# Editing a nanobody against a Spongiactinospora monooxygenase

The target is an antibiotic biosynthesis monooxygenase from Spongiactinospora.

Target sequence: MVTGRIRVLLWYRVPPEAEATLTSGYHAIAEAIAGTPGLLSTELWSYPGDPGAFAVTSEWASREEFERWERSPGHRPATAPLRPYYDPERSVEVIEIASASAGGPAARARTTAG

Starting nanobody, numbered sequentially along the chain: EVQLVESGGRLVRTGGSLRLSCAASGFTSRLYAMGWFRQAPGKEREVVAAIRLSDGSTWHADFVKGRFTISRDNAKNTVYLQMNSLKPEDTAVYYCAADIVMMNLDDYEYWGQGTQVTVSS

Structure prediction before any mutation:
């Protein structure tokens, strides 16, 4: 069953001295788009086997909601902090989530709070 | 040498049809989006249609819906604008635009030089 959800991936390449700037830029983007209709989550991925490679991913409740935001006047300014670091060797990916499953009833070891 | 080269603009009569082409070359990365914009003398540039190259999704401005269609040739980094039922108000310079990361409706990173479309009464 198709979930209707999508995930969008943007790829980045940074030199070691710019990793803190990339991370700060990601948080600026995440803050700027928080509350956008349909946005479910964002994540910044690092790649231990390929230093300097990063991805910003977002999950959306529907393609229509993502496309409405993508076409909006707020899209370009919200994503501007990371534009210098886009990886020219990688393409933006828009992926439909074909199926999803929960991890199970005991998803994590018990935490003692904070 | 990144290049976007438009072709196909010419004089046509009201009610006629025309197909514009835009070929992209010199890009080392896969383009994410391409689009067509137009600008008539004394008017602001406006978006006509756009396509996401990764999956072929299209968008068309309301003022051209049912008349203009953007399409692509997956093998060539080429997009087309099929223009039917042309009206004098469609007279403009038509610009091809492309971006490696963005598909928005107001600006793109790369632009062609434009091709003139003139629709006569």
């Amino acid at each position: 069953m198709v979930t209707g959800r999508i995930r969008v991936l943007l790829w980045y390449r940074v030199p070691p001295e710019a990793e803190a700037t990339l991370t700060s830029g990601y948080h600026a983007i995440a803050e700027a788009i928080a509350g956008t209709p349909g946005l479910l989550s964002t994540e910044l991925w690092s790649y231990p086997g390929d230093p300097g490679a990063f991805a910003v991913t977002s999950e959306w409740a529907s393609r229509e909601e993502f496309e409405r935001w993508e076409r909006s006047p707020g899209h370009r300014p919200a994503t501007a902090p990371l534009r210098p670091y886009y990886d020219p060797e990688r393409s933006v990916e828009v992926i439909e989530i074909a199926s999803a499953s929960a991890g199970g009833p005991a998803a994590r070891a018990r935490t003692t709070a904070g | 040498e990144v290049q976007l080269v438009e072709s196909g603009g010419r004089l046509v009569r009201t009610g006629g049809s025309l197909r514009l082409s835009c070929a992209a070359s010199g890009f080392t990365s896969r383009l994410y989006a391409m689009g067509w914009f137009r600008q008539a003398p004394g008017k602001e540039r406006e978006v006509v249609a756009a396509i996401r190259l990764s999956d072929g999704s299209t968008w068309h401005a309301d003022f051209v819906k049912g008349r203009f269609t953007i399409s692509r040739d997956n093998a060539k980094n080429t997009v087309y604008l099929q223009m039917n039922s042309l009206k004098p108000e469609d007279t403009a310079v038509y610009y091809c635009a492309a971006d490696i990361v963005m598909m928005n409706l107001d600006d793109y990173e790369y632009w062609g030089q434009g091709t003139q479309v003139t629709v006569s009464s």

All structures and outcomes here are computed predictions, not laboratory measurements.

## Met103Phe

Met103, in the binder's CDR3 loop, rests against target Glu70. The takeaway for Met103Phe: predicted binding deteriorates relative to the starting design, which remains the template, the best design so far. Phe103 still meets Glu70, but binder Met102 loses target Arg83, so the rigid ring may displace its neighbor.

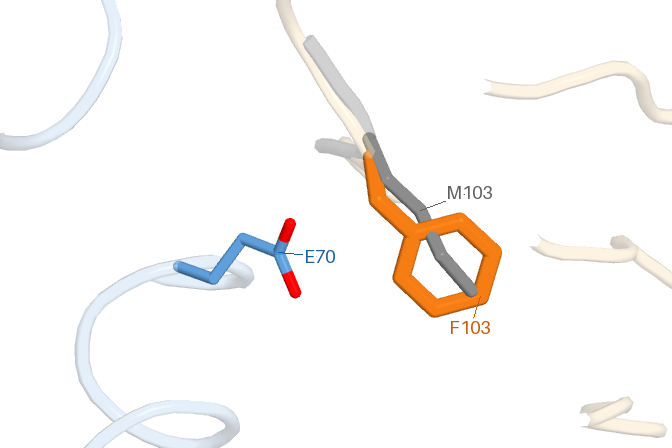
Met103Phe beside target Glu70, with the old side chain gray, the new one orange and target residues blue. Only one of the repeated predictions is pictured each time, with dashes for its possible hydrogen bonds; the text goes by what most predictions agree on, which may be fewer bonds.

## Asp55Ser

Asp55 in CDR2 forms a salt bridge with target Arg63. Set against the template, Asp55Ser is a weaker predicted binder. Ser55 only grazes target Arg63 and Glu67. CDR1 gains hydrogen bonds to target Pro88, Arg90 and Ser91, but these apparently cannot offset losing the bridge with little to replace it locally.

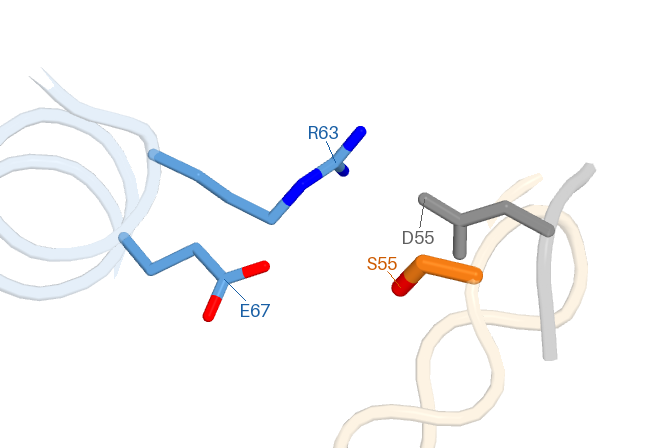
Asp55Ser with target Arg63 and Glu67.

## Asp55Trp

The same binder aspartate, paired with target Arg63, now becomes tryptophan. Compared with the template, this variant shows essentially no change in predicted affinity and is not kept. Trp55 lies against target Arg63, Glu67 and Val94 and hydrogen-bonds to Glu67, while CDR1 gains bonds to target Arg90 and Ser91. The broader contact plausibly compensates for the salt bridge.

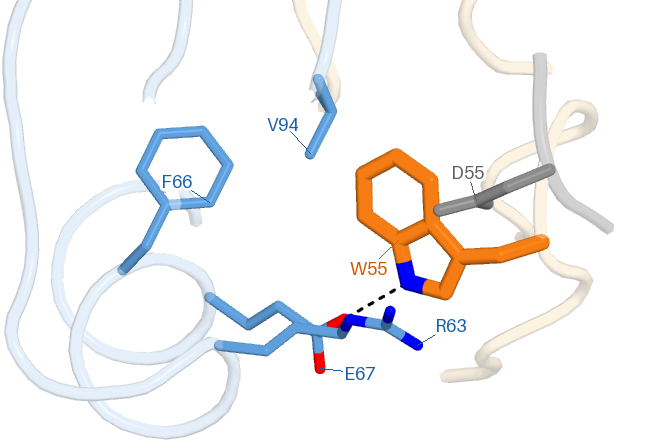
Asp55Trp with target Arg63, Phe66, Glu67 and Val94.

## Leu105Phe

Leu105 in CDR3 leans on target Arg71. The computed verdict on Leu105Phe: an impaired binder. The model cannot place it reliably, so contacts offer no explanation.

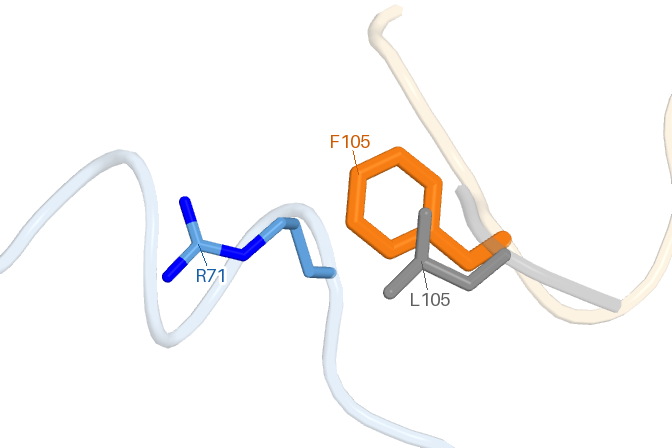
Leu105Phe beside target Arg71.

## Asp107Pro

Asp107 in CDR3 makes only glancing contact with target Arg76. From what the model says, Asp107Pro likely diminishes binding greatly. No dependable pose emerges. Proline restricts the backbone and removes its amide hydrogen, which may distort the loop; the lost negative charge could also matter.

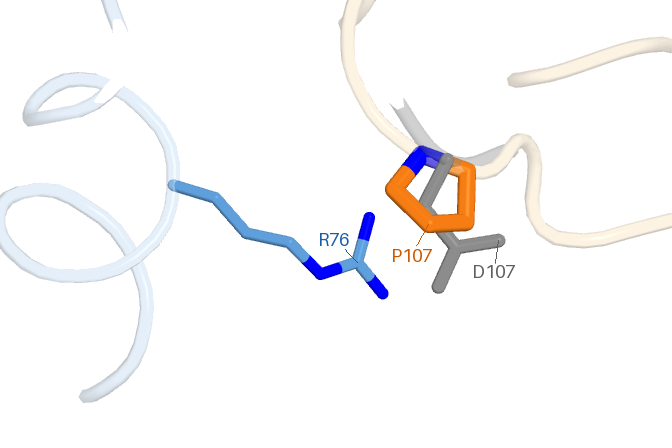
Asp107Pro beside target Arg76.

## Asn104Asp+Leu105Gln

In CDR3, Asn104 brushes target Glu70, Arg71, His75 and Arg76, while Leu105 rests on Arg71. Computationally, this variant binds unfavorably compared with the template. Asp104 finds no steady partner, and Gln105 scarcely reaches Arg71. Losing leucine's nonpolar contact with the arginine's carbon stem may contribute, though neither edit is isolated.

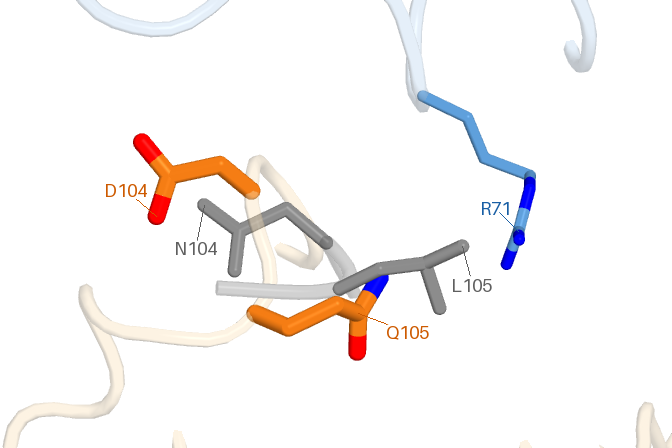
Asn104Asp+Leu105Gln near target Arg71, with the old binder laid onto the new pose.

## Ser29Phe

Ser29 in CDR1 sits against target Pro88. The takeaway for Ser29Phe: predicted binding improves, and this variant becomes the template.

Phe29 itself has no lasting target contact. Instead, binder Leu31 now meets target Pro88, Glu89 and Arg90, while binder Tyr32 loses target Glu70 and Val92. The benefit therefore seems indirect, perhaps from a reshaped CDR1 that seats the nanobody differently.

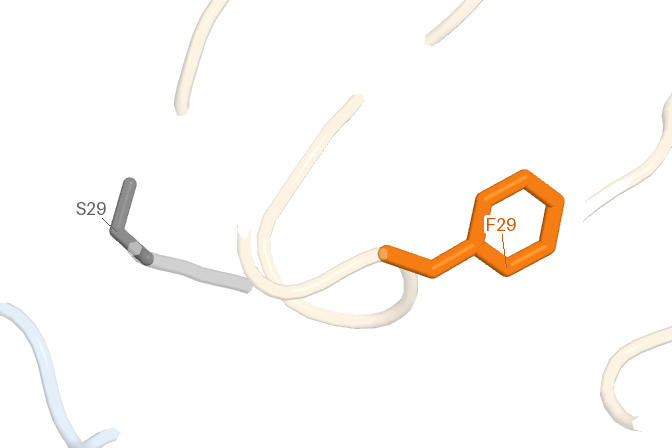
Ser29Phe, with the old binder laid onto the new pose and no target residue close enough to draw.

## Asp99Ser

In the new template, CDR3's Asp99 forms salt bridges with target Arg76 and Arg83. Set against that template, Asp99Ser is a much weaker predicted binder. Its placement is uncertain, but a short, neutral serine probably cannot replace a carboxylate that balances these positive charges.

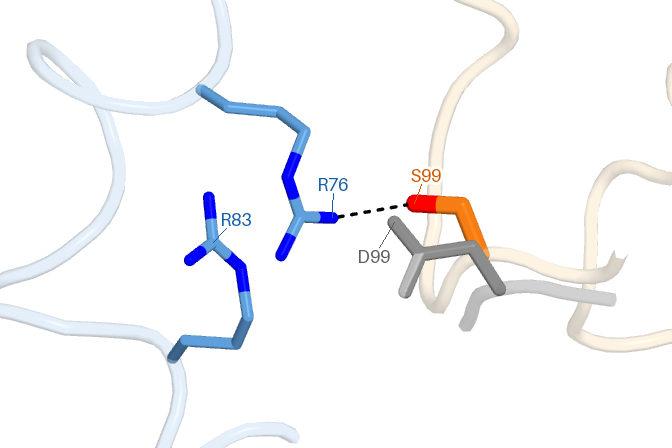
Asp99Ser with target Arg76 and Arg83.

## Met102Val+Leu105Tyr

Binder Met102 now nestles among target Leu10, Phe66, Trp69, Glu70 and His75, and binder Leu105 touches target Arg71. Compared with the template, this variant shows a large loss of predicted affinity. No trustworthy pose results. Valine may underfill the largely nonpolar pocket, tyrosine may fit poorly beside Arg71, or both.

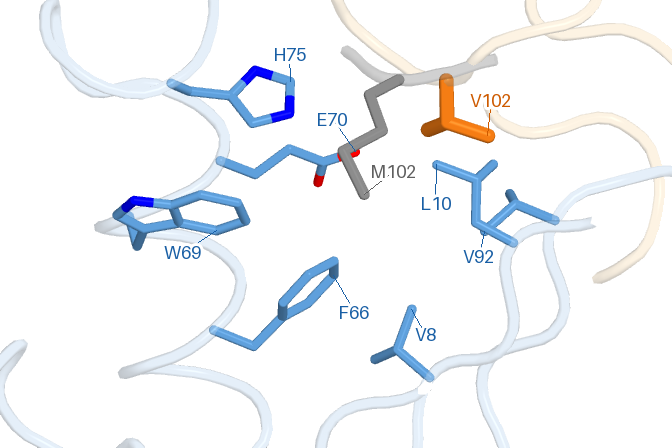
Met102Val with target Val8, Leu10, Phe66, Trp69, Glu70, His75 and Val92.

## Thr28Leu+Leu105Gln

Thr28 in CDR1 skims target Pro88, while binder Leu105 lies along target Arg71. The computed verdict on this pair: a severely impaired binder. Its position on the target is unresolved. Leu105Gln recurs from an earlier unfavorable pair, which casts suspicion on it without clearing Thr28Leu.

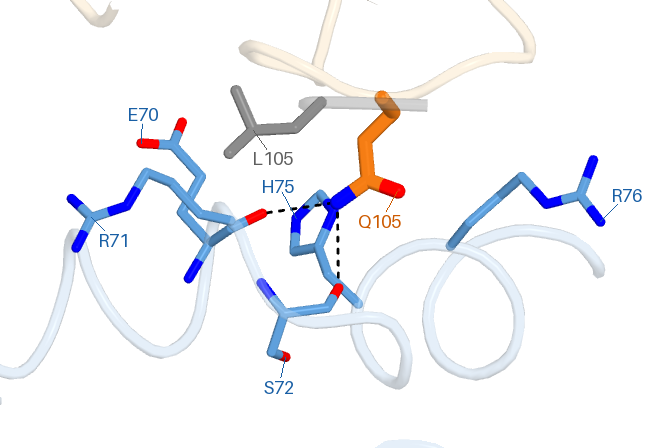
Leu105Gln with target Glu70, Arg71, Ser72, His75 and Arg76.

## Arg52Tyr

Arg52 in CDR2 forms salt bridges with target Glu67 and Glu70, touches target Val92, and sits near the target's like-charged Arg63. According to the model, Arg52Tyr likely diminishes binding sharply. The complex cannot be modelled with confidence. Pairing with the glutamates, which neutral tyrosine cannot do by charge, presumably outweighs any repulsion from Arg63.

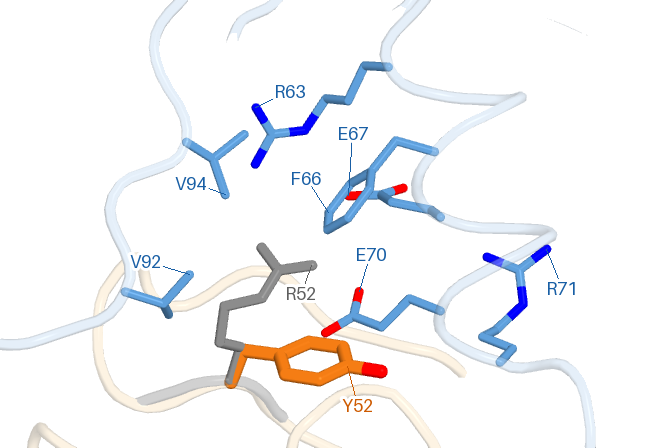
Arg52Tyr laid onto the earlier design's pose, with target residues including Arg63, Glu67, Glu70 and Val92.

## Val101Phe+Met102Phe

In CDR3, Val101 contacts target Tyr86 and Val92, and Met102 contacts target Leu10, Phe66, Trp69, Glu70 and His75. Computationally, this variant binds favorably compared with the template, so both edits are carried forward alongside Ser29Phe.

Phe101 keeps valine's partners and adds target Leu10 and Ser91. Phe102 keeps most of methionine's, trading Trp69 for Val92. Elsewhere, binder Asn104 gains a hydrogen bond to His75 and binder Arg52 reaches target Val94, while binder Leu31 leaves target Pro88 and Glu89. The rings probably fill this nonpolar region more completely, although neither can be credited alone.

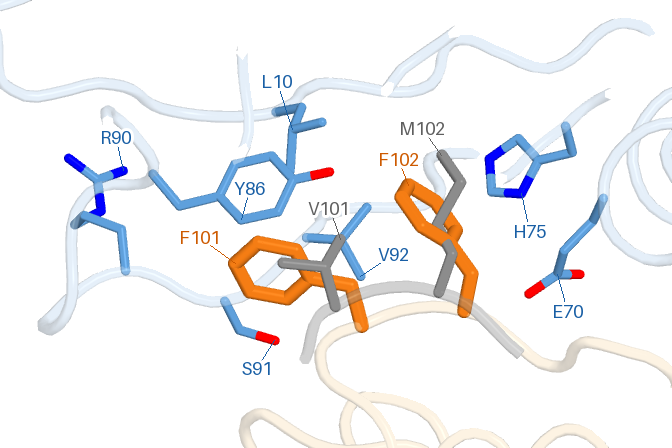
Val101Phe+Met102Phe with target Leu10, Glu70, His75, Tyr86, Arg90, Ser91 and Val92.

## Asp107His

Binder Asp107 now lies against target Arg76 and holds it through a backbone hydrogen bond. The takeaway for Asp107His: predicted binding deteriorates greatly.

His107 still touches Arg76, but without that bond. Binder Asp99 loses its salt bridge to Arg76, binder Arg52 loses its bridge to target Glu70, and the CDR3 phenylalanines rearrange their contacts. Together with the proline variant, this suggests that aspartate helps position the loop beside a positive patch.

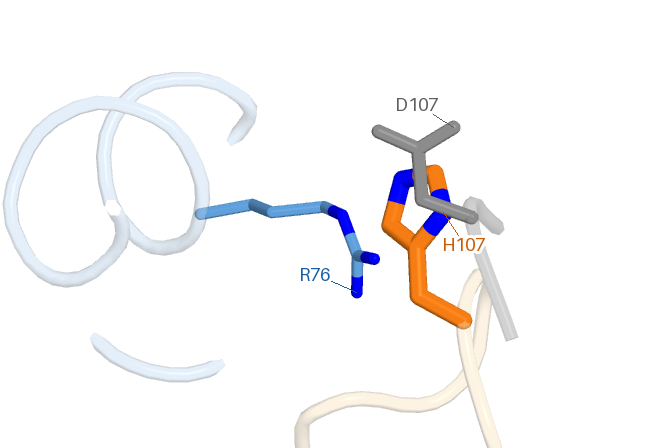
Asp107His beside target Arg76.

## Phe101Ser+Asn104Ser

Binder Phe101 meets target Leu10, Tyr86, Ser91 and Val92, and binder Asn104 hydrogen-bonds to target His75. Set against the template, the double-serine variant is a far weaker predicted binder. Both serines make only faint contact, although binder Leu31 regains target Pro88. Lost aromatic packing and the missing hydrogen bond may both contribute.

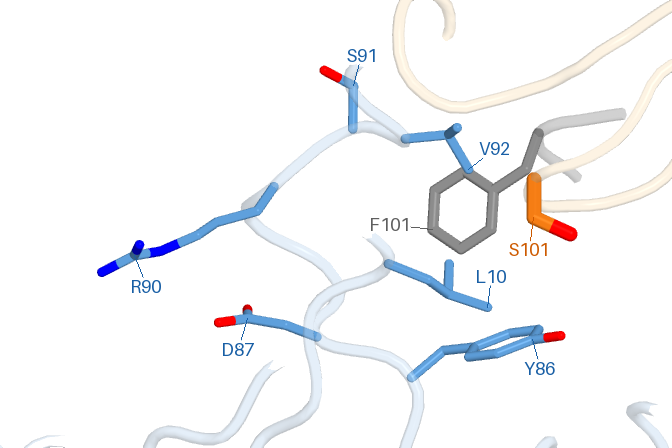
Phe101Ser with target Leu10, Tyr86, Asp87, Arg90, Ser91 and Val92.

## Phe102Gln+Asn104Trp

Binder Phe102 sits among target Leu10, Phe66, Glu70, His75 and Val92, with binder Asn104 bonded to His75. Compared with the template, this variant shows a steep loss of predicted affinity. No reliable arrangement is found. Polar glutamine may suit the pocket poorly, and bulky tryptophan may crowd its edge.

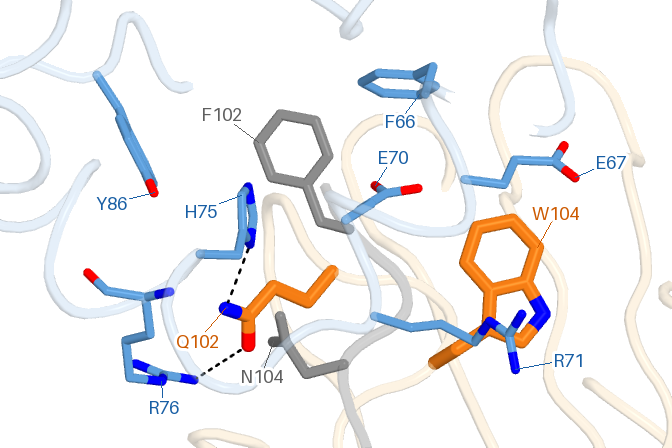
Phe102Gln+Asn104Trp with target residues including Phe66, Glu70, His75 and Arg76.

## Phe102Asp

This edit changes only binder Phe102, whose target neighbors include Leu10, Phe66 and Glu70. The computed verdict: a severely impaired binder. The pose is uncertain, but burying a carboxylate among nonpolar groups and near Glu70's negative charge is probably costly.

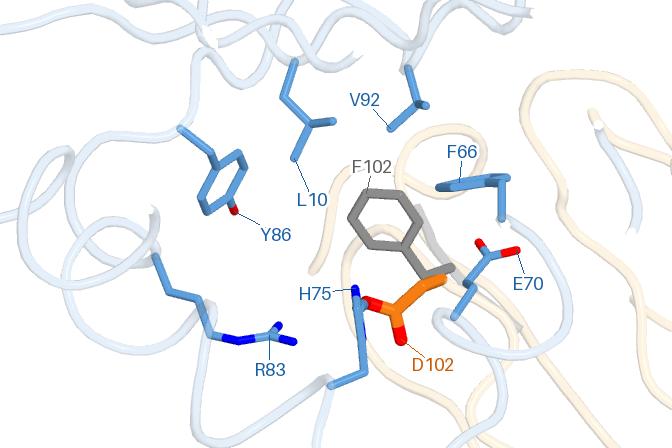
Phe102Asp with target residues including Leu10, Phe66, Glu70 and Val92.

## Trp59Gln+Met103Tyr

Trp59 in CDR2 rests on target Arg71, while binder Met103 touches target Glu70 and makes a backbone hydrogen bond to it. From what the model says, this pair likely diminishes binding greatly.

Both positions keep their contacts, Gln59 adds a hydrogen bond to Arg71, and Tyr103 also reaches that arginine. Binder Asp107 gains a salt bridge with target Arg76, while binder Arg52 loses target Val94. These changes do not explain so large a drop.

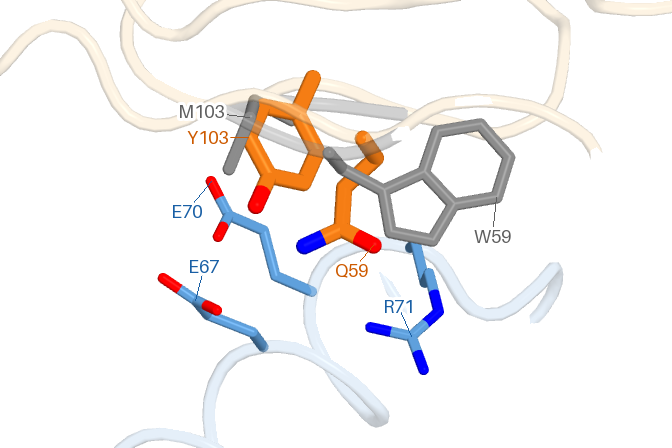
Trp59Gln+Met103Tyr with target Glu67, Glu70 and Arg71.

## Ser29Phe+Val101Phe+Met102Phe

The best design overall carries these three edits. It is predicted to bind far better than the starting nanobody, with moderate confidence in the modelled interface.

Final sequence: EVQLVESGGRLVRTGGSLRLSCAASGFTFRLYAMGWFRQAPGKEREVVAAIRLSDGSTWHADFVKGRFTISRDNAKNTVYLQMNSLKPEDTAVYYCAADIFFMNLDDYEYWGQGTQVTVSS

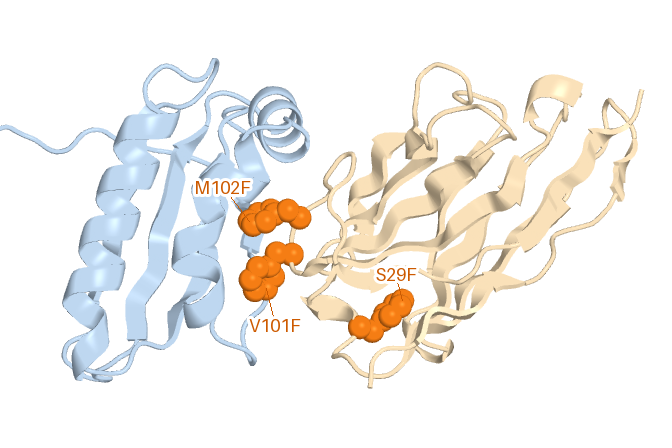
The final complex, with the target pale blue, the binder pale orange and the side chains of Ser29Phe+Val101Phe+Met102Phe as orange spheres.

## What this target wants

The predictions favor large nonpolar side chains at binder positions 101 and 102, best supplied here by paired phenylalanines against target Leu10, Phe66, Tyr86 and Val92. Around them, they favor complementary charges: binder Arg52 against target Glu67 and Glu70, and binder Asp99 against target Arg76 and Arg83. Binder Glu109 also pairs with Arg83, but is untested.

Within the binder, they favor keeping Asp107, flexible Met103 and aliphatic Leu105, along with Phe29, which seems to act indirectly. Trp59 and Asn104 look worth retaining, though they change only in paired edits. In the starting design, position 55 accepts aspartate or tryptophan better than serine.

The predictions disfavor neutralizing positions 52, 99 or 107, placing aspartate at 102, and introducing aromatic rings at 103 or 105. Paired edits also argue against small or polar residues at 101 and 102. Extra contacts alone do not ensure better predicted binding.